Scientist: The target is a response regulator receiver protein from Sediminispirochaeta, possibly just one domain of it.
Target sequence: MQTFILVEPNELFRLGLTLLFRSVGCEVFPVSSGGAAVALMYSREFYDGILMNSNLRTGVNAADAVSMIRSFSQVPILLFDATFHVRPYDSFCCESMPF
Starting binder, an 88-residue minibinder: SSKEEAVEEFKKALKSLDPDLSEEELDRLAKLLLKFMPKAVEVAKELFKEAKEKGKSAKGIMRAIAEVIRIFYQLRDDMAEFIAQKQQ

Co-folded model of the target and the binder:
């Protein structure tokens, strides 16, 4: 079973993505902030990856959250850009770590 | 397998994630997710099956995850009216 932290500030998308990944057999720990993601990393030894919205609106921004996590972990991190423009996928910047 | 069972599962999970949601909000959100989730779930199942056959490498799983997220956000504009009503 794959286990992920999901960092998504938007409540509907956080809930929807959580339900989607659980329906396909993933364990998902949803949080709304980068700080909460860092706290989860301290409280558990292993996650298969972190799925993080690159546009965190409160608290620690995505770049700082990644830096904090990288100070003690090499966990794969996928940053995704989920801006609410009506543009197609070519306006998103989904960056994944090759791991 | 019925839509009614999926709606009830979504409502239960939504309530556990946000206990302040009203029954009306739960029903509307669950039905909205059900409208858009089957397409995303179908793609996710295919991509995760492929990744499993390749030995569940981190690369294969992350690729599948990126595609699922992309498809889910592709439906965002179709959901905009409902999201706006919830914010009111």
């Amino acid at each position: 079973m794959q286990t992920f932290i999901l960092v998504e500030p938007n409540e509907l998308f956080r809930l929807g993505l959580t339900l989607l990944f659980r329906s396909v057999g993933c364990e998902v720990f949803p949080v709304s902030s980068g700080g909460a993601a860092v706290a989860l990393m301290y409280s558990r030894e292993f996650y298969d990856g972190i799925l993080m919205n690159s546009n965190l609106r409160t608290g620690v921004n995505a770049a700082d959250a990644v830096s904090m996590i990288r100070s003690f972990s090499q966990v794969p991190i996928l940053l995704f850009d989920a801006t609410f423009h009506v543009r197609p996928y070519d306006s998103f910047c989904c960056e994944s770590m090759p791991f | 397998s019925s839509k009614e069972e999926a709606v009830e599962e979504f409502k239960k999970a939504l309530k556990s994630l946000d206990p302040d949601l009203s029954e009306e909000e739960l029903d509307r959100l669950a039905k909205l997710l059900l409208k858009f989730m089957p397409k995303a779930v179908e793609v996710a199942k295919e991509l995760f099956k492929e990744a499993k056959e390749k030995g569940k490498s981190a690369k294969g799983i992350m690729r599948a995850i990126a595609e699922v997220i992309r498809i889910f956000y592709q439906l965002r504009d179709d959901m905009a009216e409902f999201i706006a009503q919830k914010q009111q």
Structures and outcomes alike are computed here, so each result is a predicted shift in binding, not one observed in an experiment. The first step edits A6->H in helix 1, plus I65->V and Y73->F in helix 3. What happens?

Colleague: Together they are predicted to boost binding, so all three are carried forward. The starting design has no pose the model trusts, so there are no old contacts to compare. In the new pose, binder F73 lies against the target's F13, L17, F80, A82 and C94, and V65 meets the target's F4, F21 and L51. H6 has no lasting contact. My inference is that phenylalanine, lacking tyrosine's hydroxyl, suits that mostly nonpolar patch, though the three edits aren't separated.

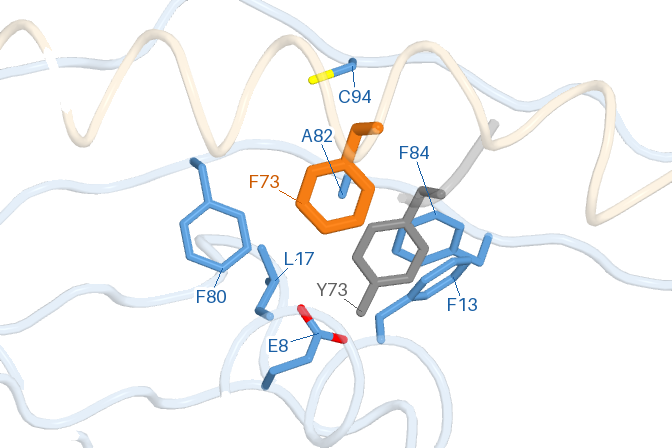
Close-up of Y73->F, with the old side chain gray, the new one orange and the target's residues blue, including F13, L17, F80 and C94. In every panel, a dashed line is a polar contact in that particular model; some don't hold up in repeat predictions, and the text doesn't count them.

Scientist: Next come A13->P in helix 1, D18->E in the loop after it, and R70->I in helix 3. How does that compare with the incumbent?

Colleague: This step is predicted to diminish binding, and the incumbent stays. None of the three original residues has a lasting contact with the target, and the variant yields no trustworthy pose, so contacts can't explain the drop. Proline tends to disrupt a helix, which may be the problem at 13, but the other two edits could contribute.

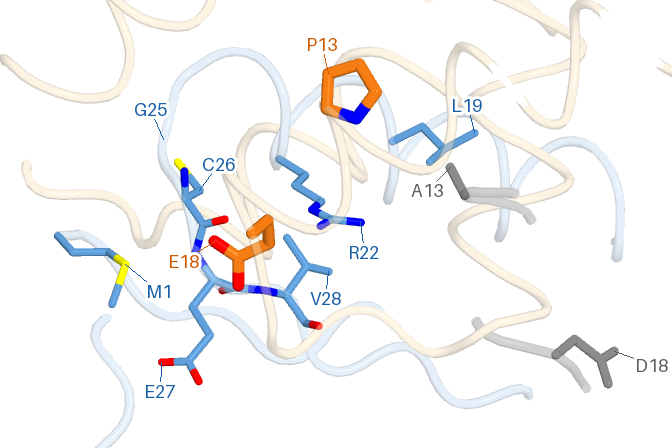
Close-up of D18->E and A13->P, the variant laid onto the earlier design's pose, with target residues including L19, R22 and C26.

Scientist: The following step has A13->V in helix 1, D18->Q in the loop, and I69->P and F73->L in helix 3. Where does it land?

Colleague: Below the incumbent: binding is predicted to diminish. I69 and F73 matter in the incumbent's pose. I69 sits against the target's F21, L51 and F80, while F73 covers F13, L17, F80, A82 and C94. The variant's own pose is too uncertain to read. A proline within helix 3, right at the interface, is a plausible culprit, but four edits arrive at once.

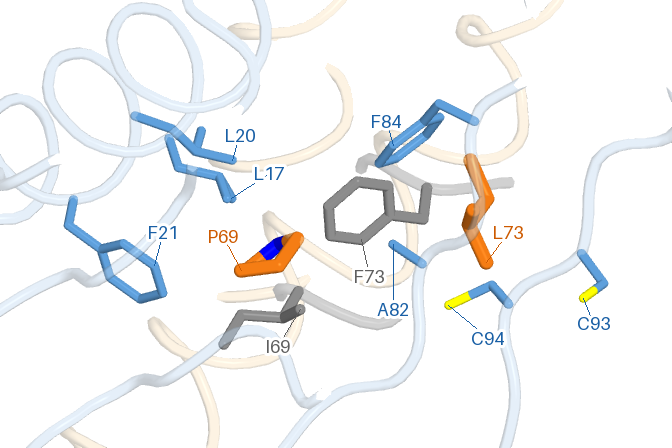
Close-up of F73->L and I69->P, the variant laid onto the earlier design's pose, with target residues including L17, L20, F21 and A82.

Scientist: What about A40->Y in helix 2 with F72->L and F73->M in helix 3?

Colleague: That combination is predicted to diminish binding by a large margin, so the incumbent stands. Before the edits, A40 touches the target's L20, F72 nestles against F13, G16, L17 and L20, and F73 holds its patch around F13 and F80. No reliable pose shows what replaces them. I'd infer that giving up two aromatic rings on a surface rich in nonpolar residues is costly, with the share due to Y40 unknown.

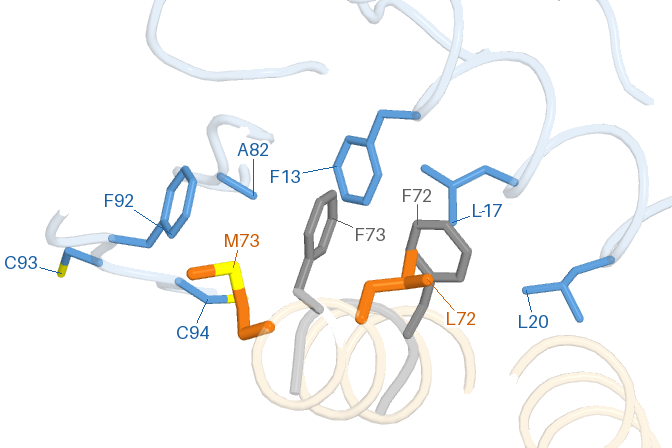
Close-up of F73->M and F72->L, with target residues including F13, L17, L20 and A82.

Scientist: Now F48->Y in helix 2, with F72->A and R76->N in helix 3. Does binding hold up?

Colleague: No, a large loss is predicted, and none of these edits is kept. In the incumbent, F48 meets the target's F21, V24 and C26, and F72 meets F13, G16, L17 and L20. R76 lies along F13, F84 and F92, and its side chain hydrogen-bonds to the backbone of T83 and C93. The new contacts can't be read with confidence. Alanine is far smaller than phenylalanine, so F72->A probably leaves part of that patch uncovered, but the step doesn't isolate it.

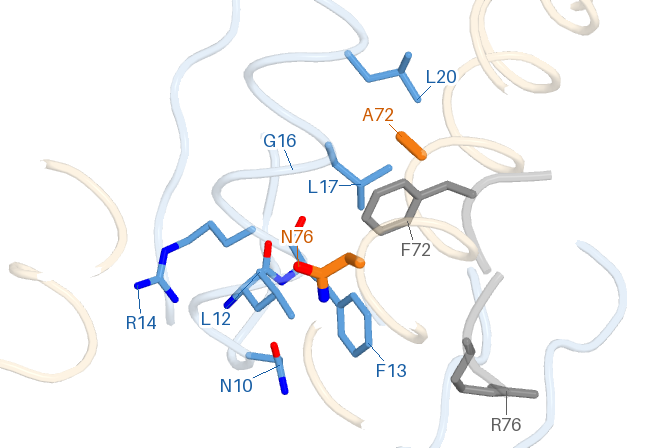
Close-up of R76->N and F72->A, the variant laid onto the earlier design's pose, with target residues including F13, G16, L17 and L20.

Scientist: This step takes L17->Q in helix 1, M37->L in helix 2 and V68->I in helix 3. What is the result?

Colleague: It is predicted to boost binding, and Q17, L37 and I68 join the incumbent. The contacts change little. L17 has no lasting contact before, and Q17 only grazes the target's E11. L37 still touches L20, as M37 does, and I68 keeps V68's contacts with L20 and F21. The pose shifts, and F48 loses its contact with the target's F21. Nothing here really explains the gain.

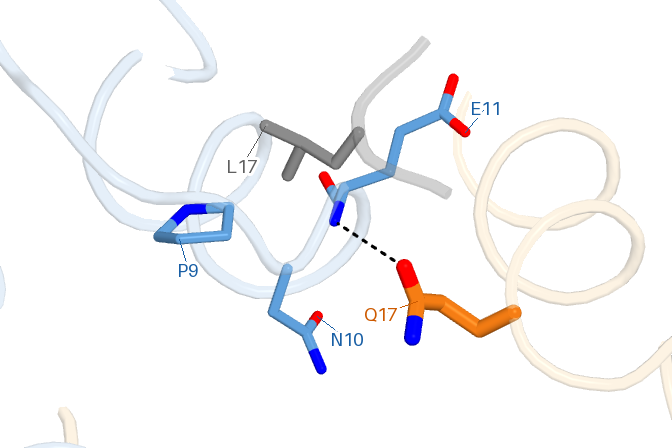
Close-up of L17->Q, the old binder laid onto the new pose, with target residues P9, N10 and E11.

Scientist: Then E9->M in helix 1, with R63->D, R76->M and I83->V, all in helix 3. Better or worse?

Colleague: Much better: the predicted boost to binding is large, and all four edits are carried forward. E9 has no steady partner, whereas M9 rests on the target's L15. M76 keeps R76's contact with F13 but gives up the hydrogen bond to the backbone of T83. Positions 63 and 83 have no lasting target contact before or after. The pose shifts too, bringing A13 against the target's L12. Swapping a charged side chain for a nonpolar one beside L15 may help, but the gain belongs to the set.

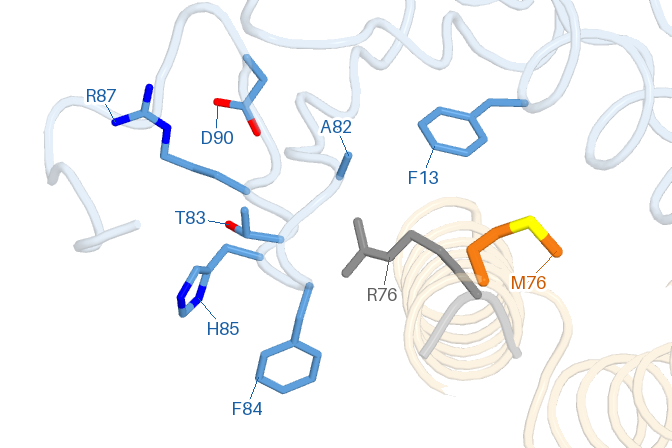
Close-up of R76->M, with target residues including F13, A82, T83 and F84.

Scientist: Consider H6->W in helix 1, and F72->L and F73->Y in helix 3. Position 73 regains its original tyrosine. What does that do?

Colleague: The step is predicted to diminish binding greatly, so the incumbent keeps H6, F72 and F73. H6 rests on the target's L19, which W6 only skims. L72 holds on to L17 and L20 but loses F13 and G16. Y73 keeps F73's contacts with F13, L17, F80 and A82 and adds a hydrogen bond to the target's E8. That extra bond doesn't rescue the design. The thinner coverage by L72, which has no ring, may be part of the reason.

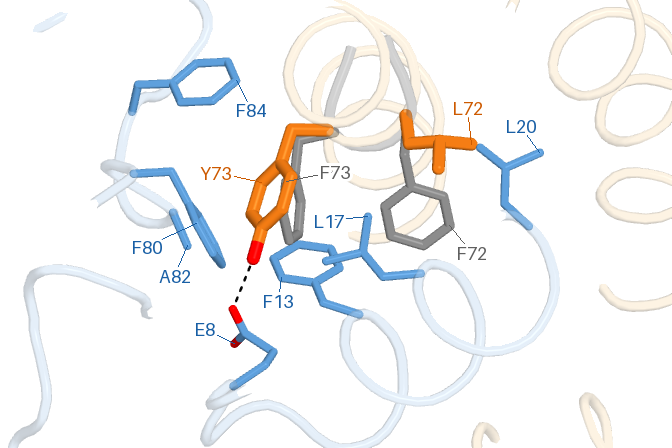
Close-up of F73->Y and F72->L, the old binder laid onto the new pose, with target residues including E8, F13, L17 and F80.

Scientist: The next edits are S16->K in helix 1, with F72->H and F73->S in helix 3. How do they fare?

Colleague: Badly, with a large predicted loss, so they are dropped. K16 replaces S16's hydrogen bond to the target's E11 with a salt bridge. H72 keeps all of F72's contacts, to F13, G16, L17 and L20, and adds a hydrogen bond to the backbone of F13. S73, however, leaves F13, L17, F80 and A82 and touches only F84. Elsewhere, Q17 loses N10 and M62 loses P76, while A40 gains L20. I'd infer that small, polar serine is a poor substitute for phenylalanine here, though it isn't tested alone.

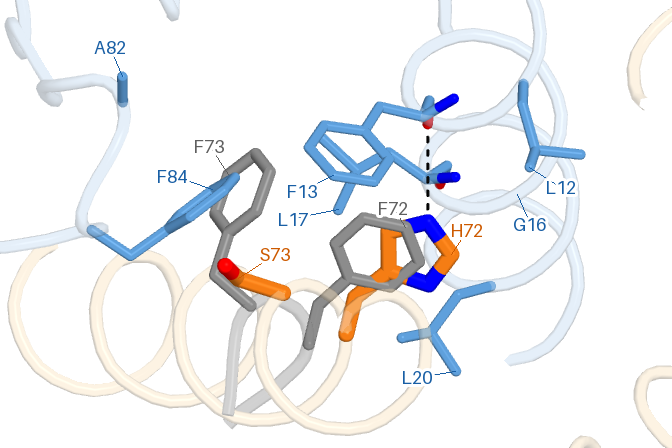
Close-up of F72->H and F73->S, with target residues including F13, L17, L20 and F84.

Scientist: Let's take A44->Y and F48->W in helix 2, with R70->K in helix 3. What do the predictions give?

Colleague: They put binding far below the incumbent, which remains unchanged. Yet the contacts look busier. A44 only grazes the target's L20 and V24, and Y44 settles firmly on both. W48 trades V24 for Q2 and F4 while keeping C26. Neither R70 nor K70 has a lasting contact. Q17 loses its contact with N10, but that seems a thin explanation for so large a drop. The contacts leave this one mostly unexplained.

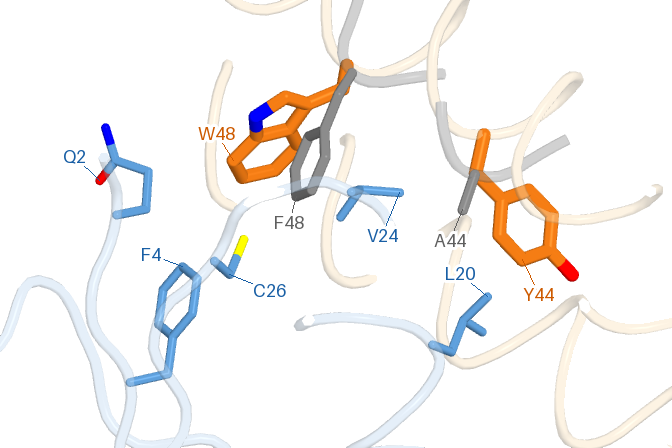
Close-up of F48->W and A44->Y, with target residues Q2, F4, L20, V24 and C26.

Scientist: Here M9->R and F10->E fall in helix 1, A66->G and M76->F in helix 3. Which way does it go?

Colleague: Down: binding is predicted to diminish, and the incumbent stays. F10 is a broad anchor on the target's L12, L15, G16 and L19, whereas E10 just brushes E11. R9 loses M9's contact with L15, G66 keeps only a faint touch on L78, and F76 no longer reaches F13. The pose shifts, and L37's gains on L19 and L20 don't compensate. Placing negatively charged glutamate among leucines, and near the target's own glutamate, is a likely cost, shared with the other edits.

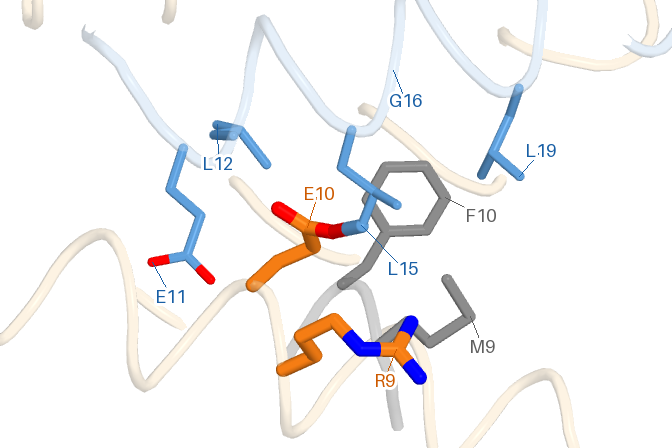
Close-up of F10->E and M9->R, with target residues E11, L12, L15, G16 and L19.

Scientist: What follows from K12->M in helix 1, K45->M in helix 2, and I61->N and V65->A in helix 3?

Colleague: A predicted loss of binding, so nothing is adopted. V65 spans the target's F4, F21 and L51, but A65 reaches only F21. M45 still rests on V24, as K45 does. N61 keeps I61's contact with Q2 and adds a hydrogen bond to it, while M12 loses a faint touch on E11. The smaller side chain at 65 may cost the design, but the set doesn't isolate it.

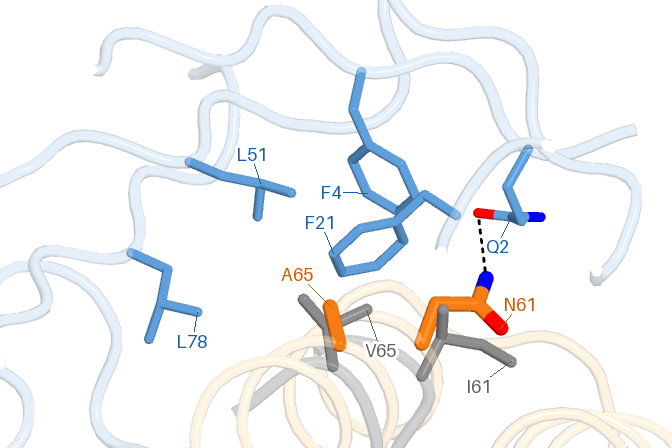
Close-up of V65->A and I61->N, with target residues Q2, F4, F21, L51 and L78.

Scientist: Now A40->Y and A44->L, both in helix 2, with R70->Q in helix 3. What changes?

Colleague: The edits are predicted to diminish binding, leaving the incumbent in place. Y40 loses A40's light touch on the target's L20, while L44 gains a firmer hold on that same residue. Q70 newly grazes H85 and V86, where R70 has no lasting contact. Around them, V41 lets go of L20, F48 swaps V24 for Q2, and Q17 loses N10. Larger side chains at 40 and 44 may be disturbing their neighbors.

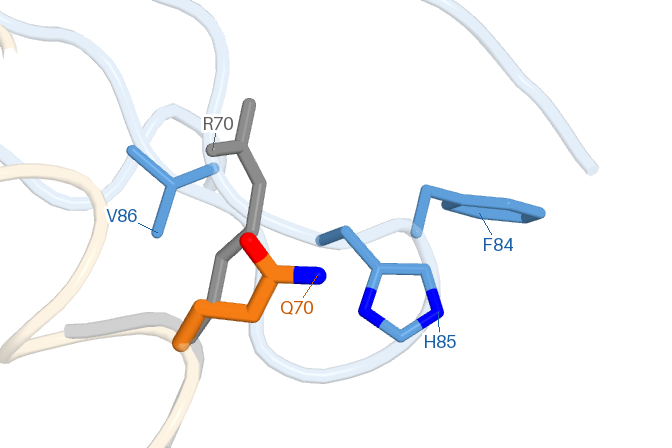
Close-up of R70->Q, with target residues F84, H85 and V86.

Scientist: This one puts K45->R and F48->Q in helix 2 and M62->I in helix 3. How does it compare?

Colleague: Much worse: a large drop in binding is predicted, and the incumbent holds. R45 and Q48 both stay on the target's V24 and gain hydrogen bonds, R45 to the backbone of S23 and Q48 to that of V24. But Q48 loses C26, and I62 gives up P76 and only skims L78, where M62 rests on both. The pose shifts, costing Q17 its contact with N10 and I61 its contact with Q2. Perhaps the new polar contacts don't repay the nonpolar ones lost.

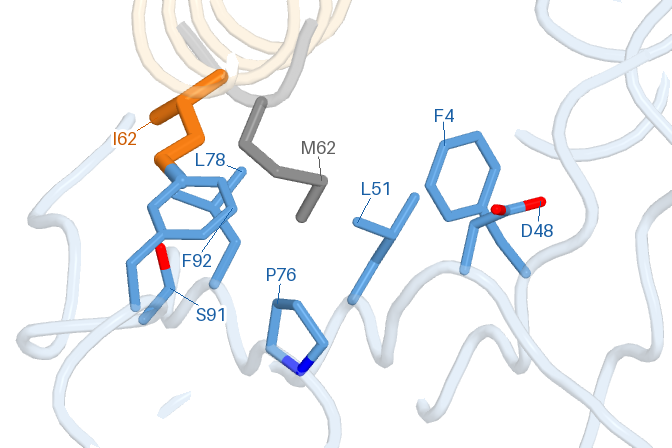
Close-up of M62->I, with target residues including F4, L51, P76 and L78.

Scientist: Next, L33->Q and F48->E in helix 2, and V65->L in helix 3. What is predicted?

Colleague: Strongly diminished binding, so these edits go no further. E48 loses F48's contacts with the target's V24 and C26 altogether. L65 keeps F4, F21 and L51 and even adds C26, and Q33 brushes L12 just as L33 does. The pose also shifts, rearranging helix 1's contacts with the target's leucines. A charged side chain is a poor match for the nonpolar V24, which may explain some of the loss.

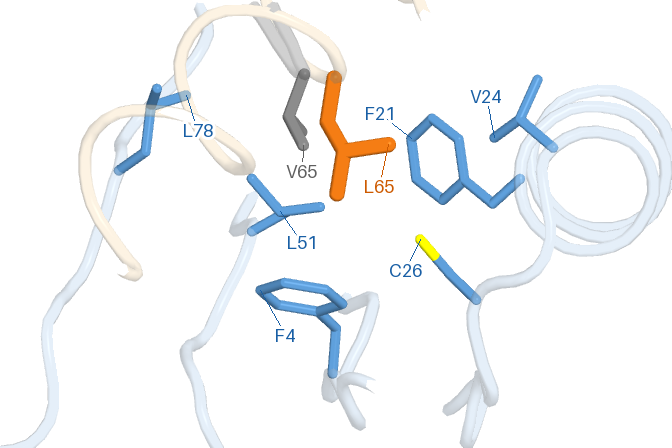
Close-up of V65->L, with target residues including F4, F21, C26 and L51.

Scientist: Position 48 comes up again with F48->L, alongside K54->A, also in helix 2, and M79->F in helix 3. What is the outcome?

Colleague: Binding is predicted to improve, and L48, A54 and F79 enter the incumbent. L48 keeps the target's V24 but loses C26. Positions 54 and 79 have no lasting target contact before or after. M76 gains L12, while Q17 loses its packing on N10. A compact nonpolar side chain may simply suit position 48, but these contacts don't account for the gain, and the other two edits could matter.

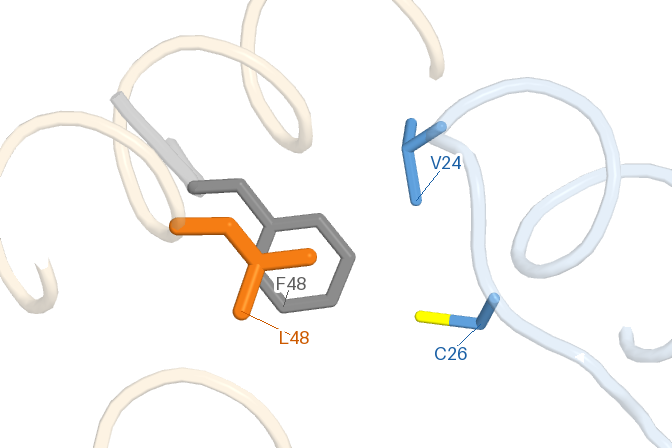
Close-up of F48->L, with target residues V24 and C26.

Scientist: How about A13->V in helix 1, with L32->M and A40->L in helix 2?

Colleague: This trio is predicted to diminish binding, so the incumbent is unchanged. V13 keeps A13's contacts with the target's E11 and L12. Position 32 has no lasting target contact either way. L40 turns A40's graze of L20 into a solid contact, but V41 loses that same leucine. The bigger residue at 40 may merely displace its neighbor, which would bring little net benefit.

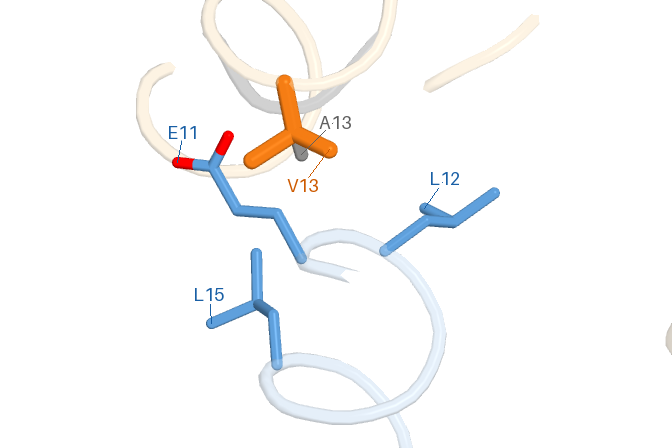
Close-up of A13->V, the old binder laid onto the new pose, with target residues E11, L12 and L15.

Scientist: Then L14->R and Q17->Y in helix 1, with Q87->L near the end of helix 3. What do they do?

Colleague: They are predicted to diminish binding severely, and all are set aside. L14 sits against the target's L12 and F92, but R14 only skims L12. Q17 hydrogen-bonds to N10 and touches L12, whereas Y17 barely meets N10. L87 loses Q87's faint contact with Y89, and the pose shifts. Charged arginine probably suits the nonpolar L12 and F92 less well than leucine, though the lost hydrogen bond may count as well.

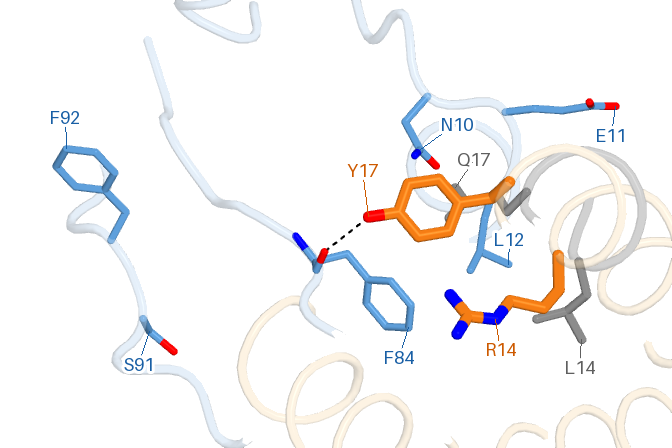
Close-up of Q17->Y and L14->R, with target residues including N10, E11, L12 and F92.

Scientist: And A13->F in helix 1, with M62->Y, A80->V and Q87->F in helix 3?

Colleague: Binding is again predicted to fall far below the incumbent. F13 keeps the target's L12 but loses E11. Y62 retains P76 and L78 and adds a hydrogen bond to the backbone of I77. V80, like A80, has no lasting contact, and F87 loses Q87's graze of Y89. With the pose shifted, F10 loses G16, L14 loses L12, and S16 loses its hydrogen bond to E11. Phenylalanine is much larger than alanine, so it may crowd helix 1 at position 13.

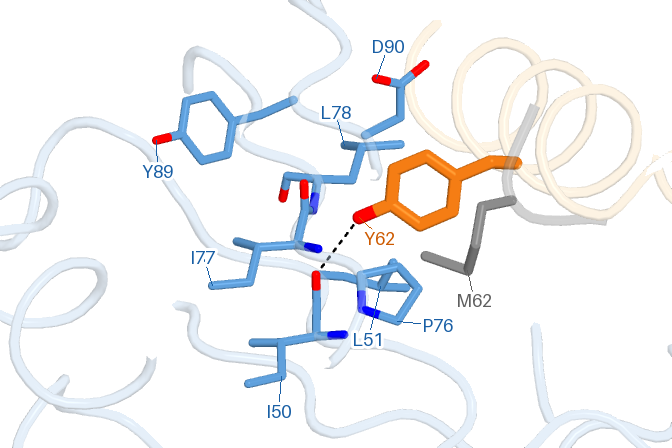
Close-up of M62->Y, with target residues including P76, I77, L78 and Y89.

Scientist: So which design finishes as the overall best?

Colleague: The one from the step with F48->L, K54->A and M79->F, which also carries every edit adopted earlier. Its binding is predicted to be far better than the starting design's, and the model is confident in its interface.
Final binder sequence: SSKEEHVEMFKKALKSQDPDLSEEELDRLAKLLLKFLPKAVEVAKELLKEAKEAGKSAKGIMDAVAEIIRIFFQLMDDFAEFVAQKQQ

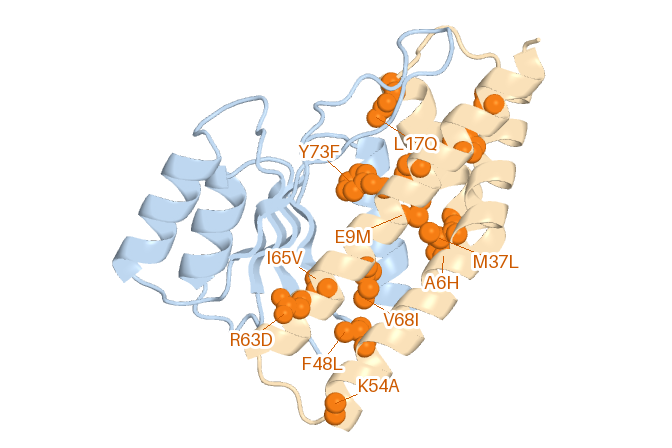
The whole final complex, with the target pale blue, the binder pale orange, and the side chains that differ from the start shown as orange spheres.

Scientist: What does this target want from a binder?

Colleague: Mostly a well-fitted nonpolar surface. In helix 3, the predictions favor phenylalanine at 72 and 73, against the target's F13, L17, L20 and F80. Every replacement tried after F73 is adopted accompanies a loss, even when contacts survive. Nearby, I68 and I69 cover F21, and V65 bridges F4, F21 and L51. Both alanine and leucine at 65 come with losses, so valine's size may suit it. M62 serves P76 and L78.

In helix 1, F10, L14 and M9 supply nonpolar contacts to the target's leucines, and A13 fits as a small residue. At the edge, polar side chains have a place: S16 hydrogen-bonds to E11 and Q17 to N10. In helix 2, leucine at 48 is favored over phenylalanine, while tyrosine, tryptophan, glutamine and glutamate there all come with large losses.

The predictions advise against proline inside the helices, charge at 10, 14 or 48, and bulk at 13, 40 or 44. They also warn against judging an edit by added contacts alone, since several steps gain hydrogen bonds, or even a salt bridge, and still fall. Because edits always come in groups, these are leanings for each position, not proof.